# Designing a minibinder for a Paenibacillus response regulator

The target is a response regulator receiver protein from Paenibacillus, possibly a single domain of it.

Target sequence: MEKQQDTILISAPTKAGEAFIRQLLLREIPFAVLANNPAEGERASRLGCKDVIMIDTRDEQTWVLPERPIGKVFLFENSLNLCCRYLRICRTWTSASIYVITNSGNPRLIYRGLGADVVLHTNHDRVDFLIAALLD

Starting binder: DEEFTEKELKIYFKVIKKQLKLLKNSEDSKIYMKKILKYLSKWGKKYYKKMIKYLKKNGLEYLLN

Structure prediction before any mutation:
């Protein structure tokens, strides 16, 4: 019972993140969504997400390893603070690749230093190239 | 959005220094330093001054030009 697929994790507070989630739902690829407050959890549910992991990014004692194996992580960045906290959390949860997708001028190398394997700077909502990363 | 805690600022300051050491060409290092100093000034005078002092002490002052 050891060869279960690791859970794909997504934080998607951006339009690009929503587009990525819609692509995964369309392709019936299972995933979980990170939410740091009830409003983000509700937003994920409205998109059709069935698996939401609530986390309090303000309280490190609550950053408990989920009771499931975590695989690749996709963080759609809209805030330096939140992205840095999610990186610190998720890097302890998985050894798989962590992707940060950003459309801001935030310093991408701090994200790499916190454990991101790939930092993609994009100014559009097209996410087809990320689906290829999943199928890798 | 939310302010970083002092614990977080210490962690991120260490990360910034490590990433600077990994950059291999001086043009990329100068670009990185300009962006970082801008963010450190938002964190407060303390960390901005600490970075300047670190650069001077370690022979990296050329990154300020």
């Amino acid at each position: 019972m050891e060869k279960q697929q690791d859970t794909i994790l997504i934080s998607a507070p951006t339009k690009a993140g929503e587009a990525f989630i819609r692509q995964l739902l369309l392709r019936e690829i299972p995933f979980a969504v990170l939410a740091n407050n009830p409003a983000e959890g509700e937003r994920a549910s409205r998109l059709g997400c069935k698996d939401v992991i609530m986390i309090d990014t303000r309280d490190e004692q609550t950053w408990v390893l989920p009771e499931r194996p975590i695989g690749k992580v996709f963080l759609f960045e809209n805030s330096l603070n939140l992205c840095c906290r999610y990186l610190r959390i998720c890097r302890t949860w998985t050894s798989a690749s962590i992707y940060v997708i950003t459309n801001s001028g935030n310093p991408r190398l701090i994200y790499r230093g916190l454990g991101a394997d790939v930092v993609l700077h994009t100014n559009h909502d097209r996410v087809d190239f990320l689906i290829a990363a999943l199928l890798d | 959005d939310e302010e970083f805690t002092e614990k977080e600022l210490k962690i991120y300051f260490k990360v910034i220094k490590k990433q600077l050491k990994l950059l291999k060409n001086s043009e990329d290092s100068k670009i990185y330093m300009k962006k970082i100093l801008k963010y450190l000034s938002k964190w407060g005078k303390k960390y901005y001054k600490k970075m300047i002092k670190y650069l001077k002490k370690n022979g990296l002052e050329y990154l300020l030009n």

The structures and binding effects described here, however plausible, are computed predictions rather than measurements.

## The helices and the N-terminal loop

What does I11Q/Y12Q/K35S do to the starting binder, whose helix 1 rests Y12 against target C84, R88 and L114? Binder I11 only grazes target R88, as K35 in helix 2 does target G105.

This step is predicted to weaken binding greatly, and no reliable bound structure emerges. Losing the aromatic ring at position 12 is a likely cause, though the mutations are not separated.

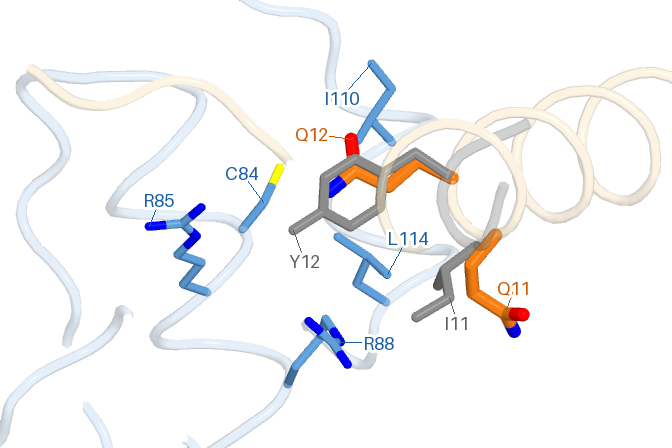
Binder mutations Y12Q and I11Q near target C84, R88 and L114, with old side chains gray, new ones orange and target residues blue. These views use one predicted model apiece and draw its polar contacts as dashes; the text follows the consensus of the predictions, so the two can differ.

How does E8A/Y39E fare, when binder E8 forms salt bridges with target R85 and R88, and binder Y39 lies against target L80, N106 and P107, hydrogen-bonding to N106?

Binding is predicted to weaken sharply, and the binder cannot be placed with confidence. Removing an acid from the arginines and putting one beside leucine and proline could both be costly.

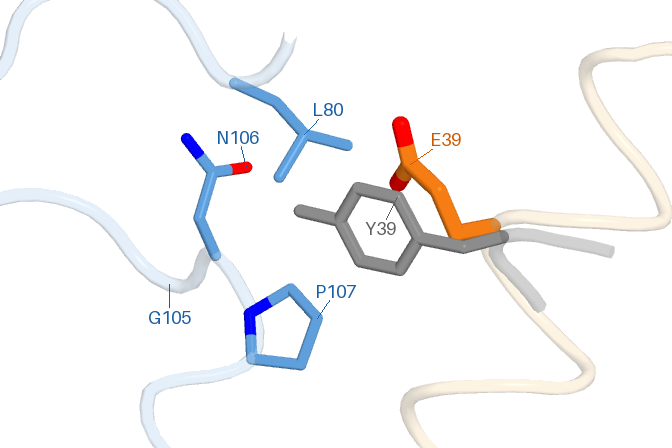
Binder Y39E, laid onto the earlier design's pose, near target L80, N106 and P107.

What follows from E3W/F4N/L23Y? In the binder's N-terminal loop, E3 brushes target N81 and R85 and F4 leans on target L80 and N81, while L23 in helix 1 meets target L109.

Predicted binding stays about level, so the starting binder remains the working design. Binder W3 lies against target R85 with a backbone hydrogen bond, N4 hydrogen-bonds to target N81, and Y23 still meets target L109. Binder E2 leaves target R58, and gains and losses may cancel.

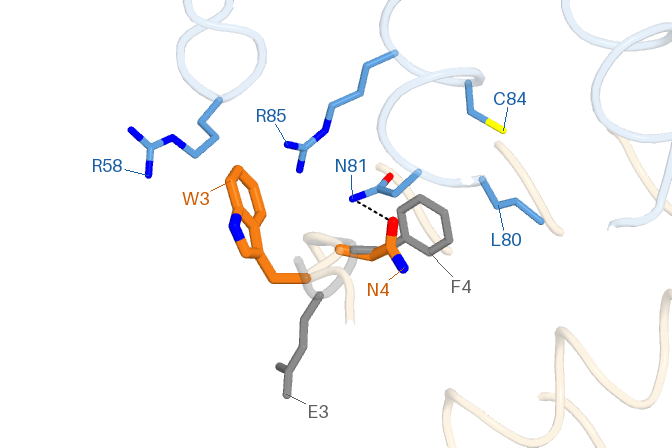
Binder F4N and E3W beside target L80, N81 and R85.

What happens with Y32Q, which replaces a helix 2 tyrosine resting on target L109?

The mutation is predicted to strengthen binding and enters the working design. Binder Q32 touches target R108 and L109 and hydrogen-bonds to the R108 backbone, while binder D28 gains a salt bridge with that arginine and K35 reaches target G105. A flexible amide probably suits this exposed backbone better than a bulky ring.

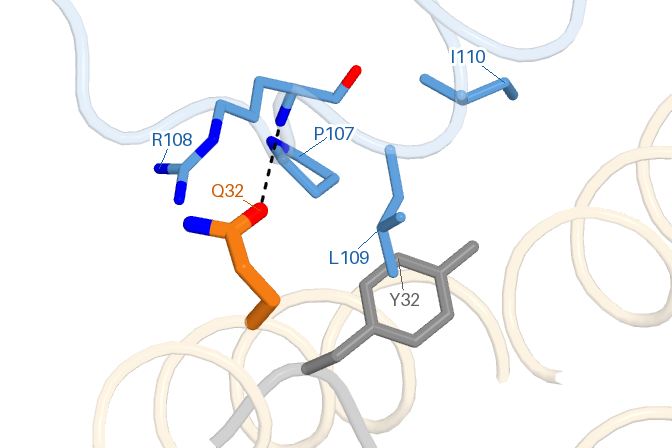
Binder Y32Q beside target R108 and L109.

## Positions away from the contact surface

Does L9K matter, at a helix 1 position with no lasting target contact?

Binding is predicted to change little, and the mutation is not kept. The lysine finds no steady partner either, which probably explains the tolerance.

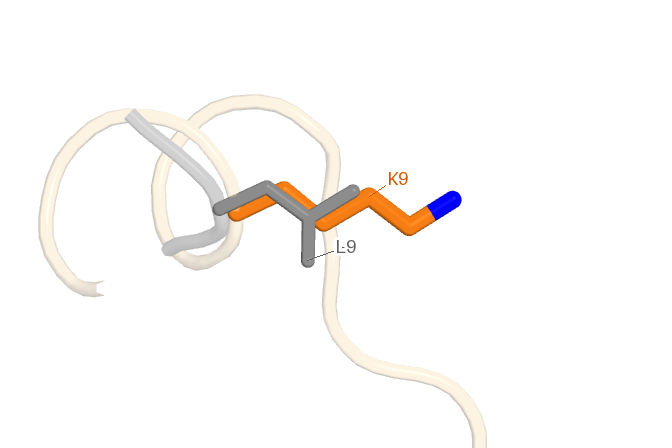
Binder L9K, with no target residue near enough to draw.

And G59L, in a binder loop that also lacks steady contact with the target?

This step is predicted to weaken binding. Binder L59 stays off the target, but Y39 loses its hydrogen bond to target N106. Local contacts do not explain this; the loop may need glycine's backbone freedom.

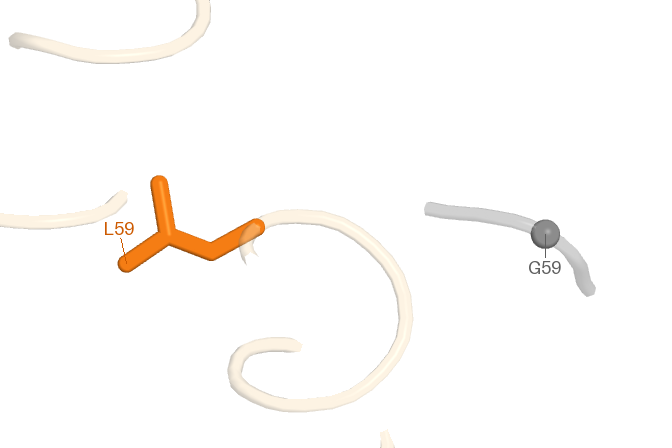
Binder G59L, with the old binder laid onto the new pose and no target residue within drawing range.

## Around target N81 and R85

What comes of D1I/K7Y/E8V, given that binder D1 hydrogen-bonds to target S79, K7 pairs with target E60 while near the like-charged R88, and E8 pairs with target R85 and R88?

Together these mutations are predicted to weaken binding severely, leaving no trustworthy pose. As with E8A/Y39E, the acid at position 8 is gone, suggesting that charge pairing matters here, although neither step isolates it.

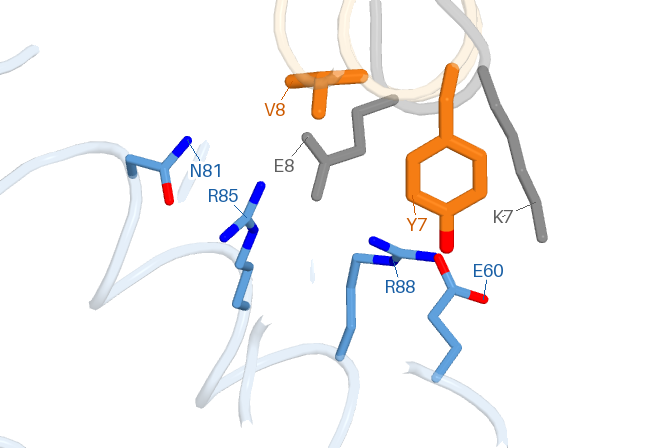
Binder K7Y and E8V, laid onto the earlier design's pose, near target E60, R85 and R88.

What does F4V do by shrinking the loop side chain that sits on target L80 and N81?

It is predicted to strengthen binding and is carried forward. Binder V4 touches only target N81, and D1 gains a hydrogen bond to target T57, contact with L82 and a salt bridge with R85. Binder E2 gives up its bonds to target N81 and R85, and Y12 leaves target R88. The smaller residue may let the loop settle more favorably.

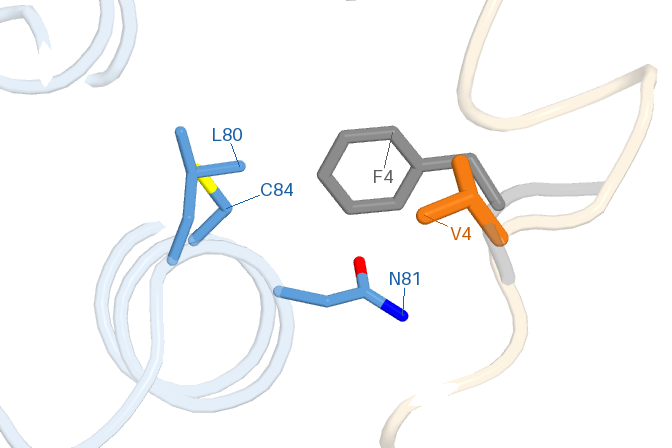
Binder F4V near target L80, N81 and C84.

How about E8D/I36V, shortening both the binder acid now paired with target R85 and the helix 2 residue lying on target P107 and L109?

The pair is predicted to strengthen binding, and both join the working design. Binder D8 forms salt bridges with target R85 and R88, while V36 retains target P107. Binder E2 takes over target T57 and L82 from D1, which also trades target R85 for S79. The shorter acid may fit better between the arginines, but the valine could contribute too.

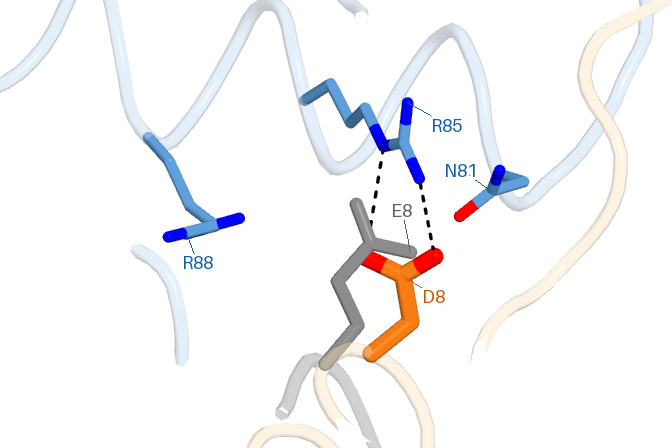
Binder E8D beside target N81, R85 and R88.

Where does D1L/Y12F/V36L lead? Binder D1 touches target S79, V36 touches target P107, and Y12 now nestles against target L80, C84 and I110 while hydrogen-bonding to N81.

Binding is predicted to weaken greatly. Binder F12 keeps only target L80 and C84, L1 merely skims target S79, and L36 stays on target P107. Contacts with target L82, R112 and G105 disappear elsewhere. The missing tyrosine hydroxyl is one plausible contributor.

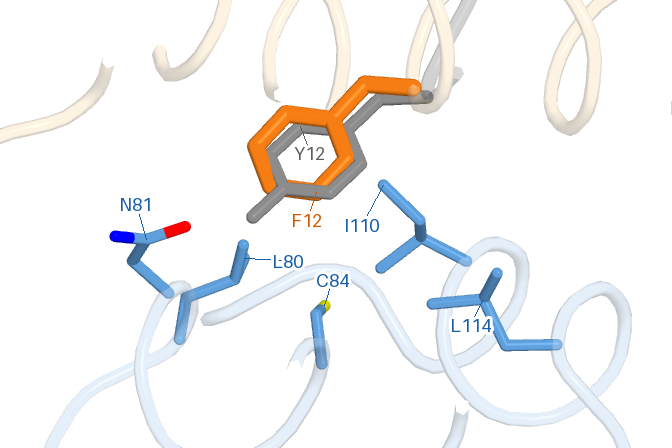
Binder Y12F among target L80, N81, C84 and I110.

What is the effect of D1E/E2D/K35L? Binder D1 rests on target S79 and K35 on target G105 and P107, while E2 hydrogen-bonds to target T57, touches N81 and L82, and pairs with R85.

No clear change in binding is predicted, and the working design stands. Binder E1 and L35 keep their predecessors' contacts, and D2 still bonds to target T57 and R85 while leaning on R58. Preserving the loop's acids probably preserves its role.

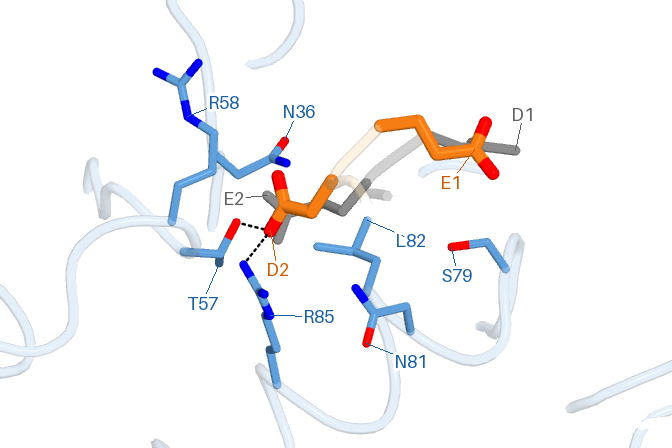
Binder E2D and D1E near target T57, R58, S79 and R85.

What does Y12F do alone, removing the hydroxyl that bonds to target N81 from the ring that touches target L80, C84 and I110?

By itself it is predicted to weaken binding. Binder F12 retains only target I110, and other binder residues lose contacts with target S79, N81 and R112. The hydroxyl likely holds the ring in place. The larger drop with D1L/Y12F/V36L suggests that D1L, V36L or both add a cost.

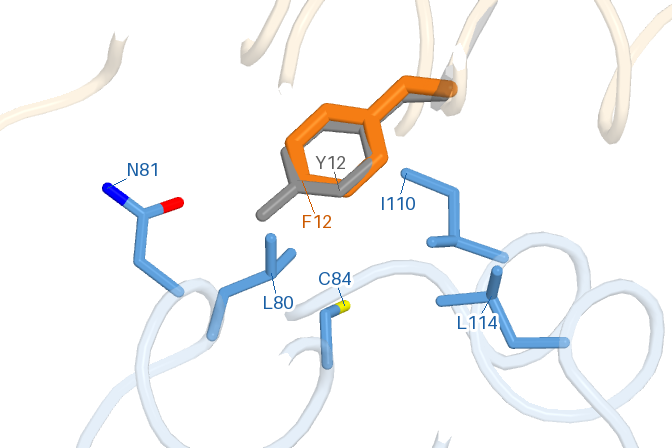
Binder Y12F with target L80, N81, C84, I110 and L114.

## The target's G105 to G113 stretch and its surroundings

How does S29G/V36I/Y54W play out, when binder V36 sits on target P107 but S29 in helix 2 and Y54 in helix 3 have no steady target partner?

Predicted binding is much the same, and the step is not adopted. Binder I36 stays on target P107, joined by Y39, while G29 and W54 remain off the interface. Isoleucine's apparent acceptability hints that E8D drives the earlier E8D/I36V gain.

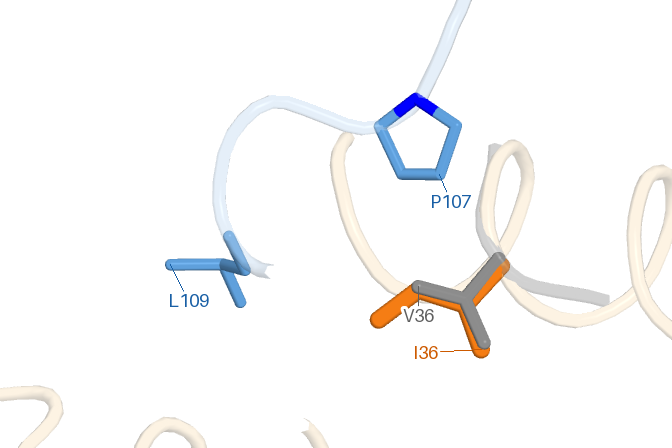
Binder V36I beside target P107 and L109.

What about I11E/Q32Y/K35E? Binder I11 rests on target R88, Q32 contacts target R108 and L109 and hydrogen-bonds to their backbone, and K35 lies along target G105 and P107.

The combination is predicted to weaken binding by a wide margin. Binder E11 touches target R88 without a salt bridge, Y32 keeps only its packing against target L109, and E35 keeps only target P107. The binder's loop also loses target S79 and L82. Undoing Y32Q probably accounts for part of the decline.

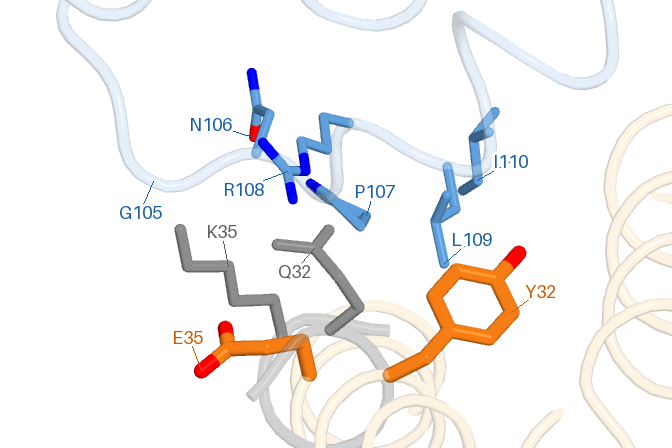
Binder Q32Y and K35E near target G105, P107, R108 and L109.

Does K18R make a difference, at a helix 1 position without a regular target contact?

It is predicted to leave binding about unchanged and is not retained. Binder R18 just brushes target G113, probably too lightly to matter. Elsewhere, contacts gained with target R58, P107 and I110 accompany losses at L82 and G105.

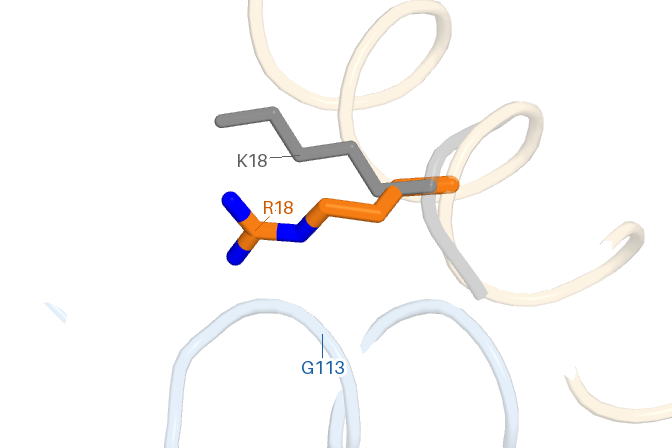
Binder K18R near target G113.

What happens when V36N puts an amide in place of the valine lying against target P107?

This single mutation is predicted to weaken binding greatly. Binder N36 still touches the proline, but contacts with target S79, G105 and R112 vanish elsewhere. A polar group likely pays to shed water against that nonpolar ring, and asparagine may also unsettle helix 2.

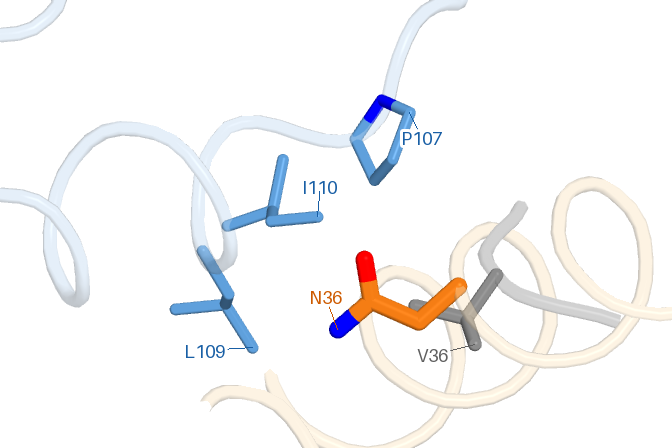
Binder V36N near target P107, L109 and I110.

How does E3R/D8E compare, given that binder E3 makes a backbone hydrogen bond to target N81 and D8 pairs with target R85 and R88?

Binding is predicted to weaken. Binder R3 makes backbone bonds to target N81 and R85, and Y39 gains target I110, but E8 pairs only with target R85 and the loop loses target T57, S79 and L82. This fits a preference for aspartate at position 8, though added positive charge near the target's arginines may also hurt.

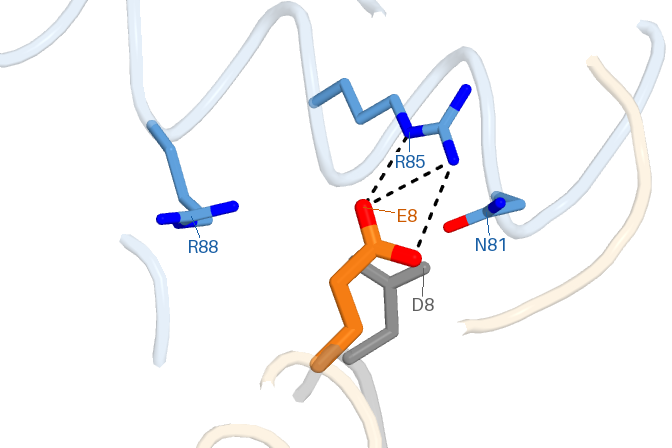
Binder D8E beside target N81, R85 and R88.

What results from I31E/Y39L/Y54W, where binder Y39 now touches only target L80, and neither I31 in helix 2 nor Y54 has a steady target contact?

The step is predicted to strengthen binding and becomes the working design. Binder L39 spans target L80 and P107, although helix 1 loses some contact with target L80 and I110. Leucine may fit this nonpolar patch better. Binder E31 and W54 remain off the target, but could act through the fold.

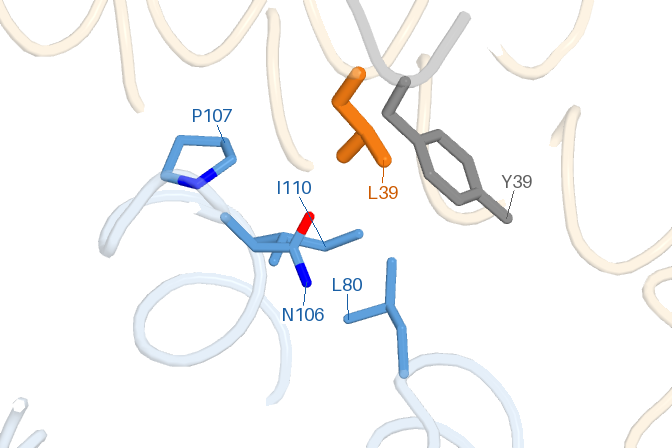
Binder Y39L near target L80, N106, P107 and I110.

What does K35Y do, placing a ring where the binder's lysine now touches just target P107?

It is predicted to weaken binding, so lysine stays. Binder Y35 reaches target G105 as well as P107, and helix 1 regains contacts with target L80 and I110. However, binder E2, Q19 and L23 lose their hold on target N81, R112 and L109, respectively. The bulky ring may nudge the binder out of its preferred position.

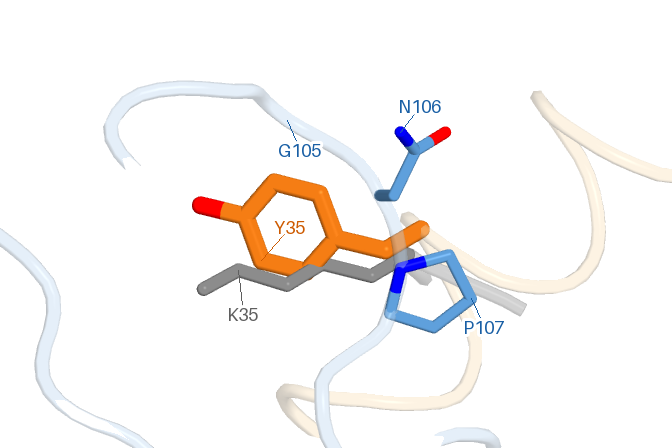
Binder K35Y beside target G105, N106 and P107.

## The whole interface

The best design overall carries F4V/E8D/I31E/Y32Q/I36V/Y39L/Y54W, a set predicted to strengthen binding greatly over the start, and its interface is modelled with confidence.

Final binder: DEEVTEKDLKIYFKVIKKQLKLLKNSEDSKEQMKKVLKLLSKWGKKYYKKMIKWLKKNGLEYLLN

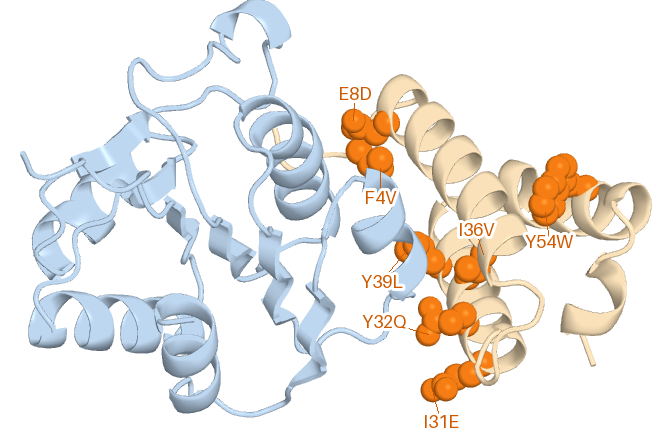
The final complex, with the target pale blue, the binder pale orange and side chains that differ from the start as orange spheres.

What, then, does this target want from a binder?

Around target N81, R85 and R88, the predictions favor an acid at binder position 8, apparently best as aspartate, and an acidic N-terminal loop with valine rather than phenylalanine at position 4. Binder position 12 favors tyrosine, whose hydroxyl bonds to target N81 while its ring meets C84, I110 and L114.

Along target P107 to L109, they favor glutamine at binder position 32 to bond to the backbone, with binder D28 pairing with target R108. Valine or isoleucine suits binder position 36, and leucine appears to suit 39.

The predictions argue against phenylalanine at binder position 12, asparagine at 36, tyrosine at 32 or 35, and leucine in place of G59. Removing the acid at position 8 also looks costly, though that evidence comes only from combined mutations.